How can a few antibody loops hold on to a surface where charged side chains, exposed backbone and nonpolar patches lie side by side? Each calls for a different partner, and every polar group that gets buried needs something in return for the water it loses. The surface here belongs to a ribosomal protein eL8/eL30/eS12/Gadd45 domain-containing protein from Eubacteriales, possibly just one domain of it, and the binder is a nanobody. All structures are computed, so every effect on binding is a prediction rather than a measurement.

The target: MNEKERLLSFLGIARRAQKLSMGADAAQEAMQKGKTKLLLLASDLSERSERSARAAAQAASTPVLPAGVTMDEIAFSVGKRTGILAVNDSGFAGKLRAMLEEAAPAGMTEEVDSIDD

The starting nanobody: QVQLQESGGGLVQAGGSLRLSCAASGRTSGIIDMGWFRQAPGKEREFVAAIRWFGSSTKYVDSVKGRFTISRDNSKNTVYLEMNSLKPEDTAVYYCGATRSGLSIATSPEEYDYWGQGTQVTVSS

Folding the sequences together gives this model.
């Protein structure tokens, strides 16, 4: 399973655990209620939608990461075509952040600052 | 949507050092990886080094490990390549690339969505 498939599969798990708010309105509501631990934005989200989502996240002090996947790829995994996902659980958020910030977490050694393949 | 501009190339004697910079502008907030590639005359563009924009992960081609260091300054939207102990075989046009997609550090040119115009590095013996 490649890294993209692993991320998308894990998003599906987070959805089934009822820990995802999907879409701009649901994500904004979750952030305003203080439930969201991480906001993910699709690689093909429009510039206007991205600015709006980032502004809402800033107001709620919610960290934001680009997800590295398209809205169509998200739809295949979570069943809704959206460019905006709010992750409402610290455990799921932590795992997703690790996947997104570490390019090869499965093969990573203790010497991550000194990359080897 | 993203513009990349390299600088810092030039002529240097073997054993010398250069620092390349690549400034990103435009819609930079979605960049996932940035990297350096190089192309010598008559050869294909080859991977040199890349860095995950949000994180600490880096990757290098074996021939530059211990001599080159990639780093970034997110406040300036800039990636750097510090090149030490330069050898004549390091002579090439160096290109900066960026991608918005992918979950592994991209090491193939086709994985990169945006490219700069390149900067010449020439290492004389």
């Amino acid at each position: 399973m490649n890294e993209k498939e692993r991320l998308l599969s894990f998003l599906g798990i987070a959805r089934r655990a009822q820990k995802l708010s999907m879409g701009a309105d649901a994500a904004q509501e979750a952030m305003q209620k203080g439930k969201t631990k991480l906001l993910l934005l699709a690689s093909d989200l429009s510039e206007r939608s991205e600015r709006s989502a980032r502004a809402a996240a800033q107001a709620a002090s919610t960290p934001v990461l680009p997800a590295g996947v398209t809205m169509d790829e998200i739809a295949f995994s979570v069943g809704k075509r959206t460019g905006i996902l709010a992750v409402n659980d610290s455990g799921f958020a932590g795992k997703l952040r690790a996947m997104l910030e570490e390019a090869a977490p499965a093969g990573m050694t203790e010497e991550v600052d000194s990359i080897d393949d | 949507q993203v513009q990349l501009q390299e600088s810092g190339g030039g002529l240097v004697q073997a054993g010398g050092s250069l620092r390349l910079s690549c400034a990103a502008s435009g819609r930079t907030s979605g960049i996932i990886d940035m990297g350096w590639f190089r192309q010598a005359p008559g050869k294909e563009r080859e991977f040199v080094a890349a860095i995950r924009w949000f994180g600490s992960s880096t990757k290098y081609v074996d021939s530059v490990k211990g001599r080159f260091t990639i780093s970034r300054d997110n406040s300036k939207n800039t990636v750097y390549l510090e090149m030490n102990s330069l050898k004549p075989e390091d002579t090439a046009v160096y290109y900066c690339g960026a991608t918005r997609s992918g979950l592994s550090i991209a090491t193939s040119p086709e994985e990169y969505d945006y490219w700069g115009q390149g900067t010449q590095v020439t290492v004389s013996s």

Numbering is sequential along each chain, with no antibody scheme applied. In the starting model, the nanobody's CDR1 loop lies against target Glu47, Glu50, Arg54 and Pro66. CDR2 meets target Leu65, Pro66, Leu100 and Glu101, while CDR3 reaches Gly68 and the target's N-terminal helix. Each round makes one replacement in the reference, the best design so far.

Would Arg27Met, in CDR1, hurt how the nanobody sticks to the target? Yes, it is predicted to hurt badly. Arg27 forms a salt bridge with target Glu50, rests against Glu47 and hydrogen-bonds to the backbone of Leu45. Methionine has much of the length but neither the charge nor the hydrogen-bond donors, which probably matter in this acidic corner. The variant yields no reliable model of the complex, and Arg27 stays.

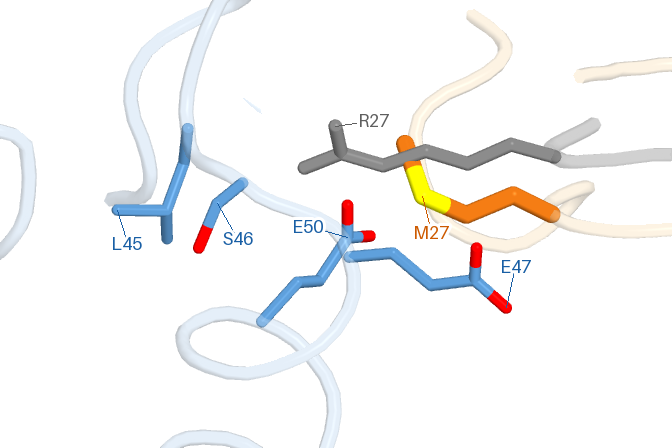
Arg27Met near target Leu45, Ser46, Glu47 and Glu50, with the old side chain gray, the new one orange and target residues blue. In every panel, a dashed line is a polar contact in that particular model; the text counts only contacts that most of the models share.

Is the Ile32Glu variant predicted to strengthen or weaken binding? It is predicted to weaken it greatly. Ile32, also in CDR1, lies against target Pro66 and Gly68, where a carboxylate would give up water without finding a positive partner. That explanation is an inference, since no dependable pose emerges. The reference is unchanged.

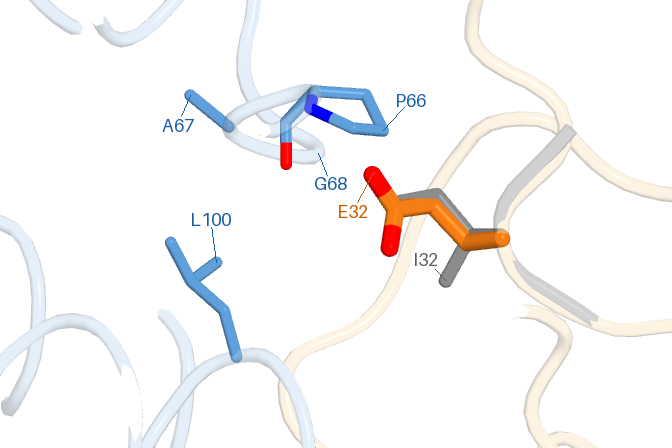
Ile32Glu, laid onto the earlier design's pose, near target Pro66, Ala67, Gly68 and Leu100.

Is predicted binding gained or reduced with Ser56His, in CDR2? Neither; it stays about the same. The serine only grazes target Glu101. Histidine rests on target Glu102, and the neighboring nanobody Ser57 picks up a hydrogen bond to the backbone of target Ala103. These added contacts bring no clear advantage, perhaps because they lie at the rim of the site, and the replacement is not kept.

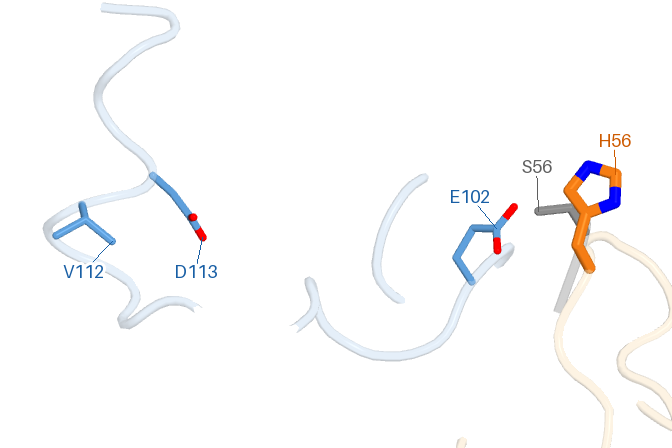
Ser56His near target Glu102, Val112 and Asp113.

Would Ser101Asp, in CDR3, hurt binding? Yes, the predicted loss is large. The nanobody's Ser101 makes only glancing contact with target Ser43 and Gly68, and the aspartate variant has no trustworthy pose. Neither target residue offers a countercharge, so an acid may be costly here. The serine stays.

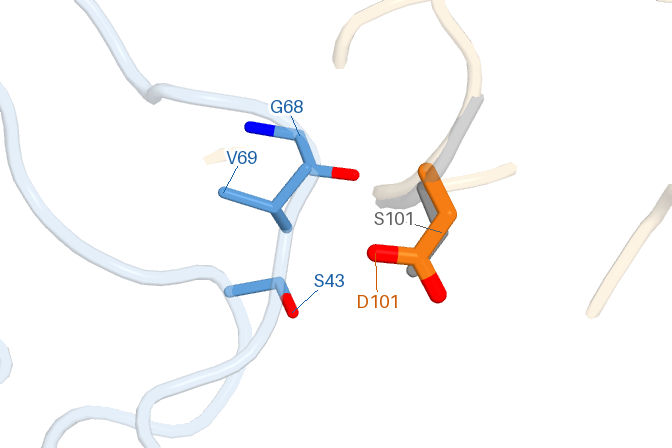
Ser101Asp, laid onto the earlier design's pose, near target Ser43, Gly68 and Val69.

Should Ser101Gly strengthen or weaken binding? It is predicted to weaken it, though less severely than aspartate. Again the model cannot place the nanobody with confidence. Charge cannot be the whole story at this position, and the serine's faint contacts do not explain its value. It may help shape CDR3, which glycine would loosen. The reference stands.

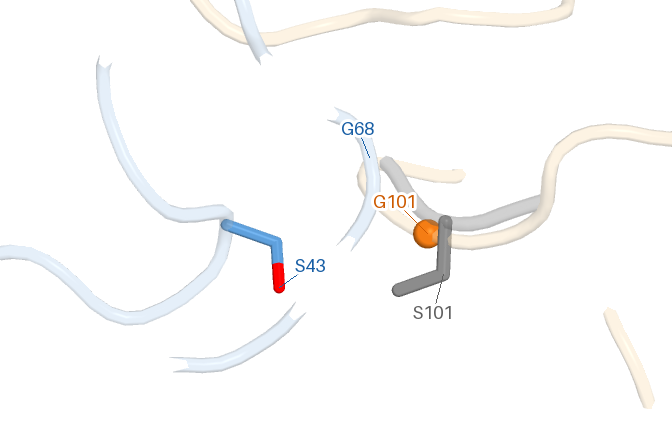
Ser101Gly near target Ser43 and Gly68.

Is binding gained or reduced with Ile32Met? Gained, according to the prediction. Methionine covers the same target residues as isoleucine, Pro66 and Gly68, so the contacts alone do not account for the improvement. An unbranched, flexible chain may simply fit this patch more closely while keeping the nonpolar character that glutamate lacks. The Met32 design becomes the reference.

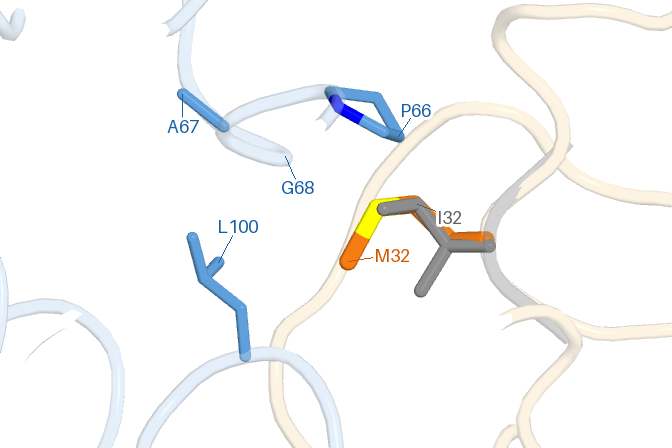
Ile32Met near target Pro66, Ala67, Gly68 and Leu100.

Would Ser29Glu, in CDR1, hurt binding? No, it is actually expected to help. Ser29 hydrogen-bonds to target Glu50 and Arg54. Glutamate forms a salt bridge with Arg54 while preserving the packing against it and the hydrogen bond from the nanobody backbone. There are costs: the new charge sits near the like charge of Glu50, and nanobody Arg27 loses a hydrogen bond to the backbone of target Ser46. The salt bridge apparently outweighs them, and Glu29 joins Met32 in the reference.

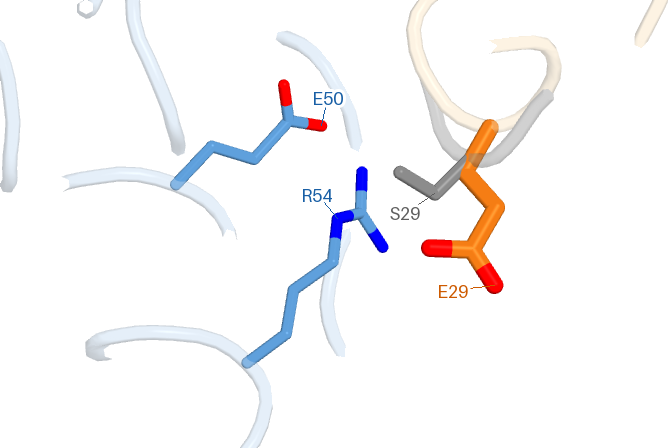
Ser29Glu near target Glu50 and Arg54.

Is Ile31Glu, two positions along the same loop, predicted to strengthen or weaken binding? To weaken it sharply. Ile31 only brushes target Pro66, and the variant gives no reliable pose, so contacts say little about the cause. The isoleucine may support the loop's shape, or a charge may be unwelcome near the proline. Ile31 is retained.

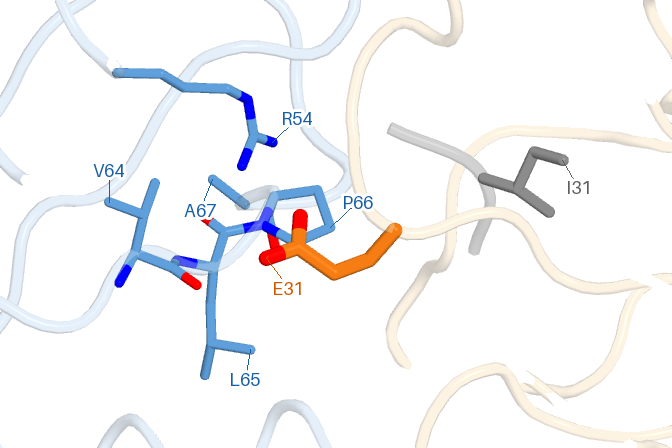
Ile31Glu, laid onto the earlier design's pose, near target Arg54, Val64, Leu65, Pro66 and Ala67.

Is binding gained or reduced with Gly102Tyr, in CDR3? The prediction is that it is reduced. The nanobody's Gly102 makes a backbone-to-backbone hydrogen bond with target Gly68. Tyrosine keeps this bond, presses against target Glu3, Lys4, Leu7, Gly68, Met99 and Leu100, and hydrogen-bonds to the backbone of Met99. However, the pose shifts, and nanobody Leu103 loses touch with target Glu3 and Leu100. The ring seems to win its contacts at its neighbor's expense, and it is not kept.

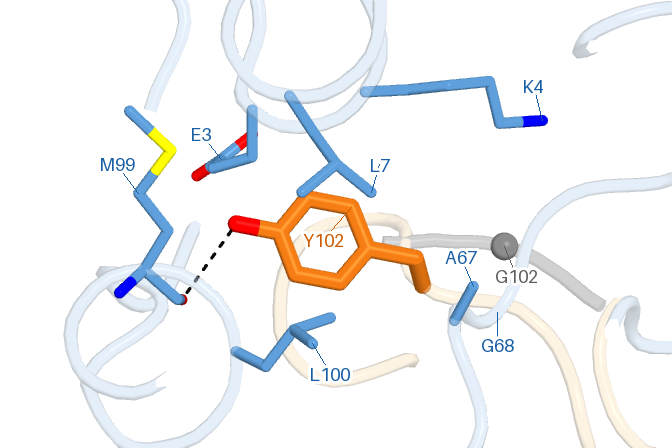
Gly102Tyr near target Glu3, Lys4, Leu7, Gly68, Met99 and Leu100.

Would Gly30Tyr, in CDR1, hurt binding? Yes, a steep drop is predicted. Gly30 sits just within reach of target Glu50, Arg54 and Pro66. With tyrosine there, no convincing complex is found, possibly because the broad, rigid ring does not fit the available space. The reference is unchanged.

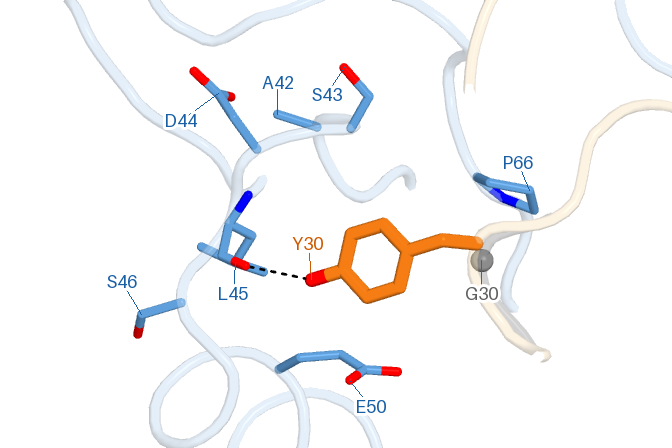
Gly30Tyr near target Ser43, Leu45, Glu50 and Pro66.

Should Gly102Lys strengthen or weaken binding? It is predicted to weaken it. Lysine makes no consistent contact with the target, so the backbone bond to Gly68 is no longer steady, and nanobody Leu103 again comes away from target Leu100. Two quite different large side chains disturb the same neighbor, which suggests that glycine's small size or backbone freedom seats this turn. Gly102 stays.

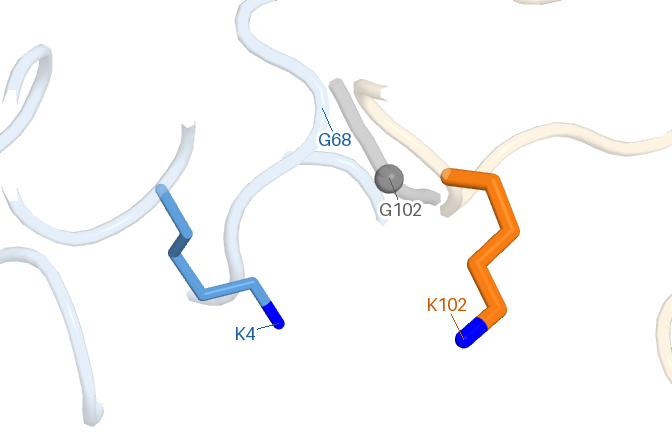
Gly102Lys near target Lys4 and Gly68.

Is binding gained or reduced with Gly30Met? Gained, and by a wide predicted margin. Where glycine hardly reaches the target, methionine settles against Leu41, Ser43, Glu50 and Pro66. Nanobody Arg100 gives up a hydrogen bond to the backbone of target Ser43 and a salt bridge with Glu50, evidently an affordable price. The likely reading is that this space admits a slim, flexible, nonpolar chain but not tyrosine's ring. Met30 joins Glu29 and Met32 in the reference.

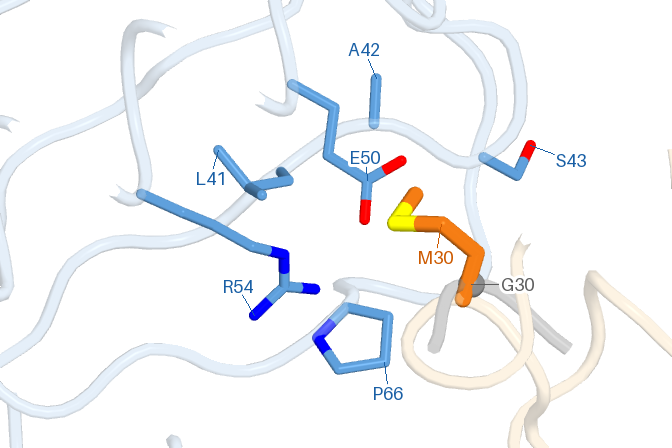
Gly30Met near target Leu41, Ser43, Glu50, Arg54 and Pro66.

Would Arg27Tyr hurt binding? Yes, it is predicted to hurt considerably. Tyrosine lies against target Glu47 and Glu50 and hydrogen-bonds to the latter, but arginine's salt bridge and its bond to the Leu45 backbone are gone. Nanobody Arg100 regains its bond to target Ser43, while Met30 loses contact with that residue. A neutral hydrogen bond appears a poor substitute for the charge, and Arg27 stays.

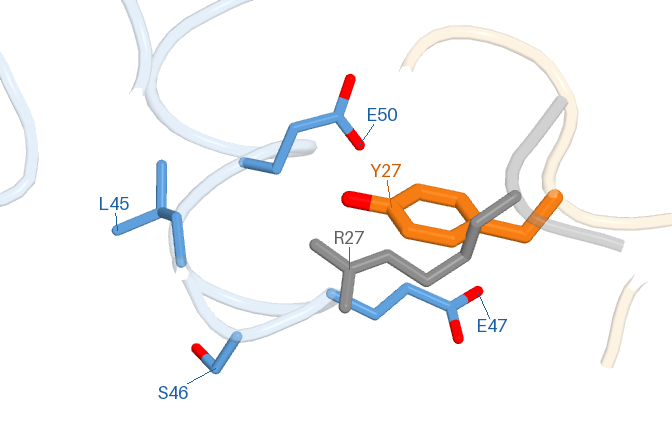
Arg27Tyr near target Leu45, Ser46, Glu47 and Glu50.

Is Arg27Ser predicted to strengthen or weaken binding? To weaken it markedly. Serine hydrogen-bonds to target Glu47 but no longer engages Glu50 or Leu45, and the return of nanobody Arg100's bond to target Ser43 does not compensate. Methionine, tyrosine and serine differ widely, yet all lack arginine's positive, hydrogen-bonding tip, the probable common cause. The reference stands.

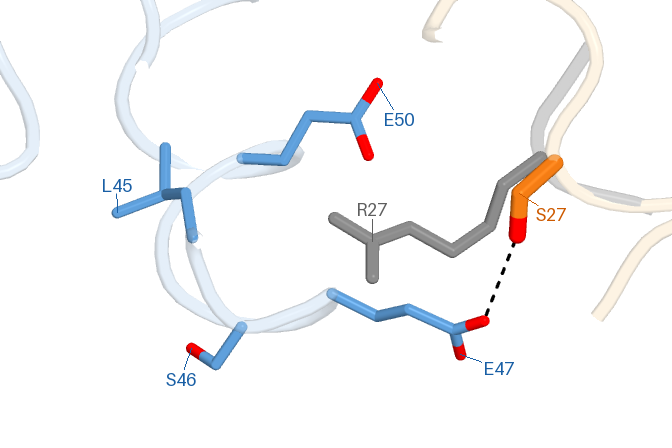
Arg27Ser near target Leu45, Ser46, Glu47 and Glu50.

Is binding gained or reduced with Leu103Trp, in CDR3? Greatly reduced, the model predicts. The leucine rests on target Glu3, Lys4 and Leu100, and tryptophan adds Leu7 and Met99. Elsewhere, though, nanobody Met30 loses contact with target Pro66, and nanobody Arg52 with target Glu101. The bulky ring may keep the other loops from seating properly, and Leu103 is retained.

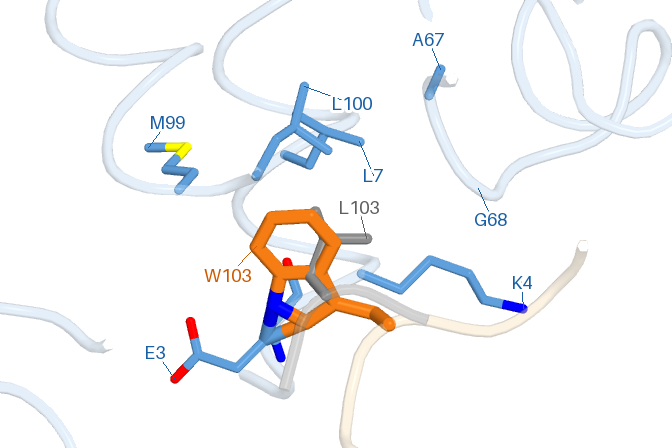
Leu103Trp near target Glu3, Lys4, Leu7, Met99 and Leu100.

The best design therefore carries Ser29Glu, Gly30Met and Ile32Met, all in CDR1. It is predicted to bind far better than the starting nanobody, and its interface is modeled with confidence.

The final nanobody: QVQLQESGGGLVQAGGSLRLSCAASGRTEMIMDMGWFRQAPGKEREFVAAIRWFGSSTKYVDSVKGRFTISRDNSKNTVYLEMNSLKPEDTAVYYCGATRSGLSIATSPEEYDYWGQGTQVTVSS

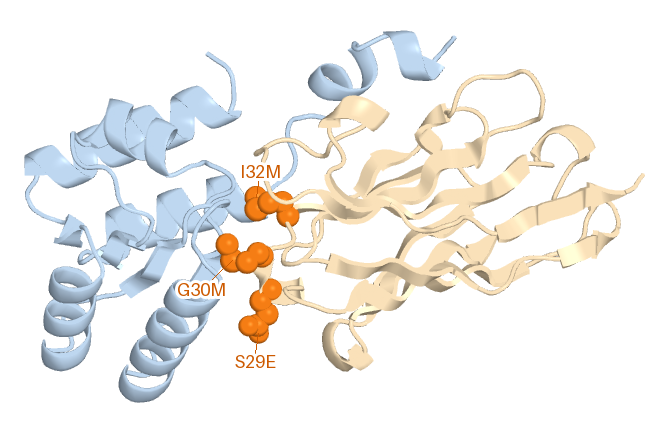
The whole final complex, with the target pale blue, the nanobody pale orange and the side chains that differ from the start as orange spheres.

What, then, does this target want from a binder? The predictions favor matched charges in CDR1: arginine at 27 for target Glu50 and the Leu45 backbone, and glutamate at 29 for target Arg54. Beside them, they favor flexible nonpolar chains, with methionine at 30 against target Leu41 and Pro66, methionine at 32 over Pro66 and Gly68, and isoleucine kept at 31. In CDR3 they favor serine at 101, glycine at 102 for the backbone bond to target Gly68, and leucine at 103 against the N-terminal helix. Nanobody Arg52, Phe54 and Ile105 also contact the target, but their importance is untested.

The predictions disfavor losing the charge at nanobody position 27, placing acids at 31, 32 or 101, stripping 101 to glycine, and putting lysine at 102 or large rings at 30, 102 or 103. On this surface, added contacts seem worthwhile only when the rest of the binder stays well seated.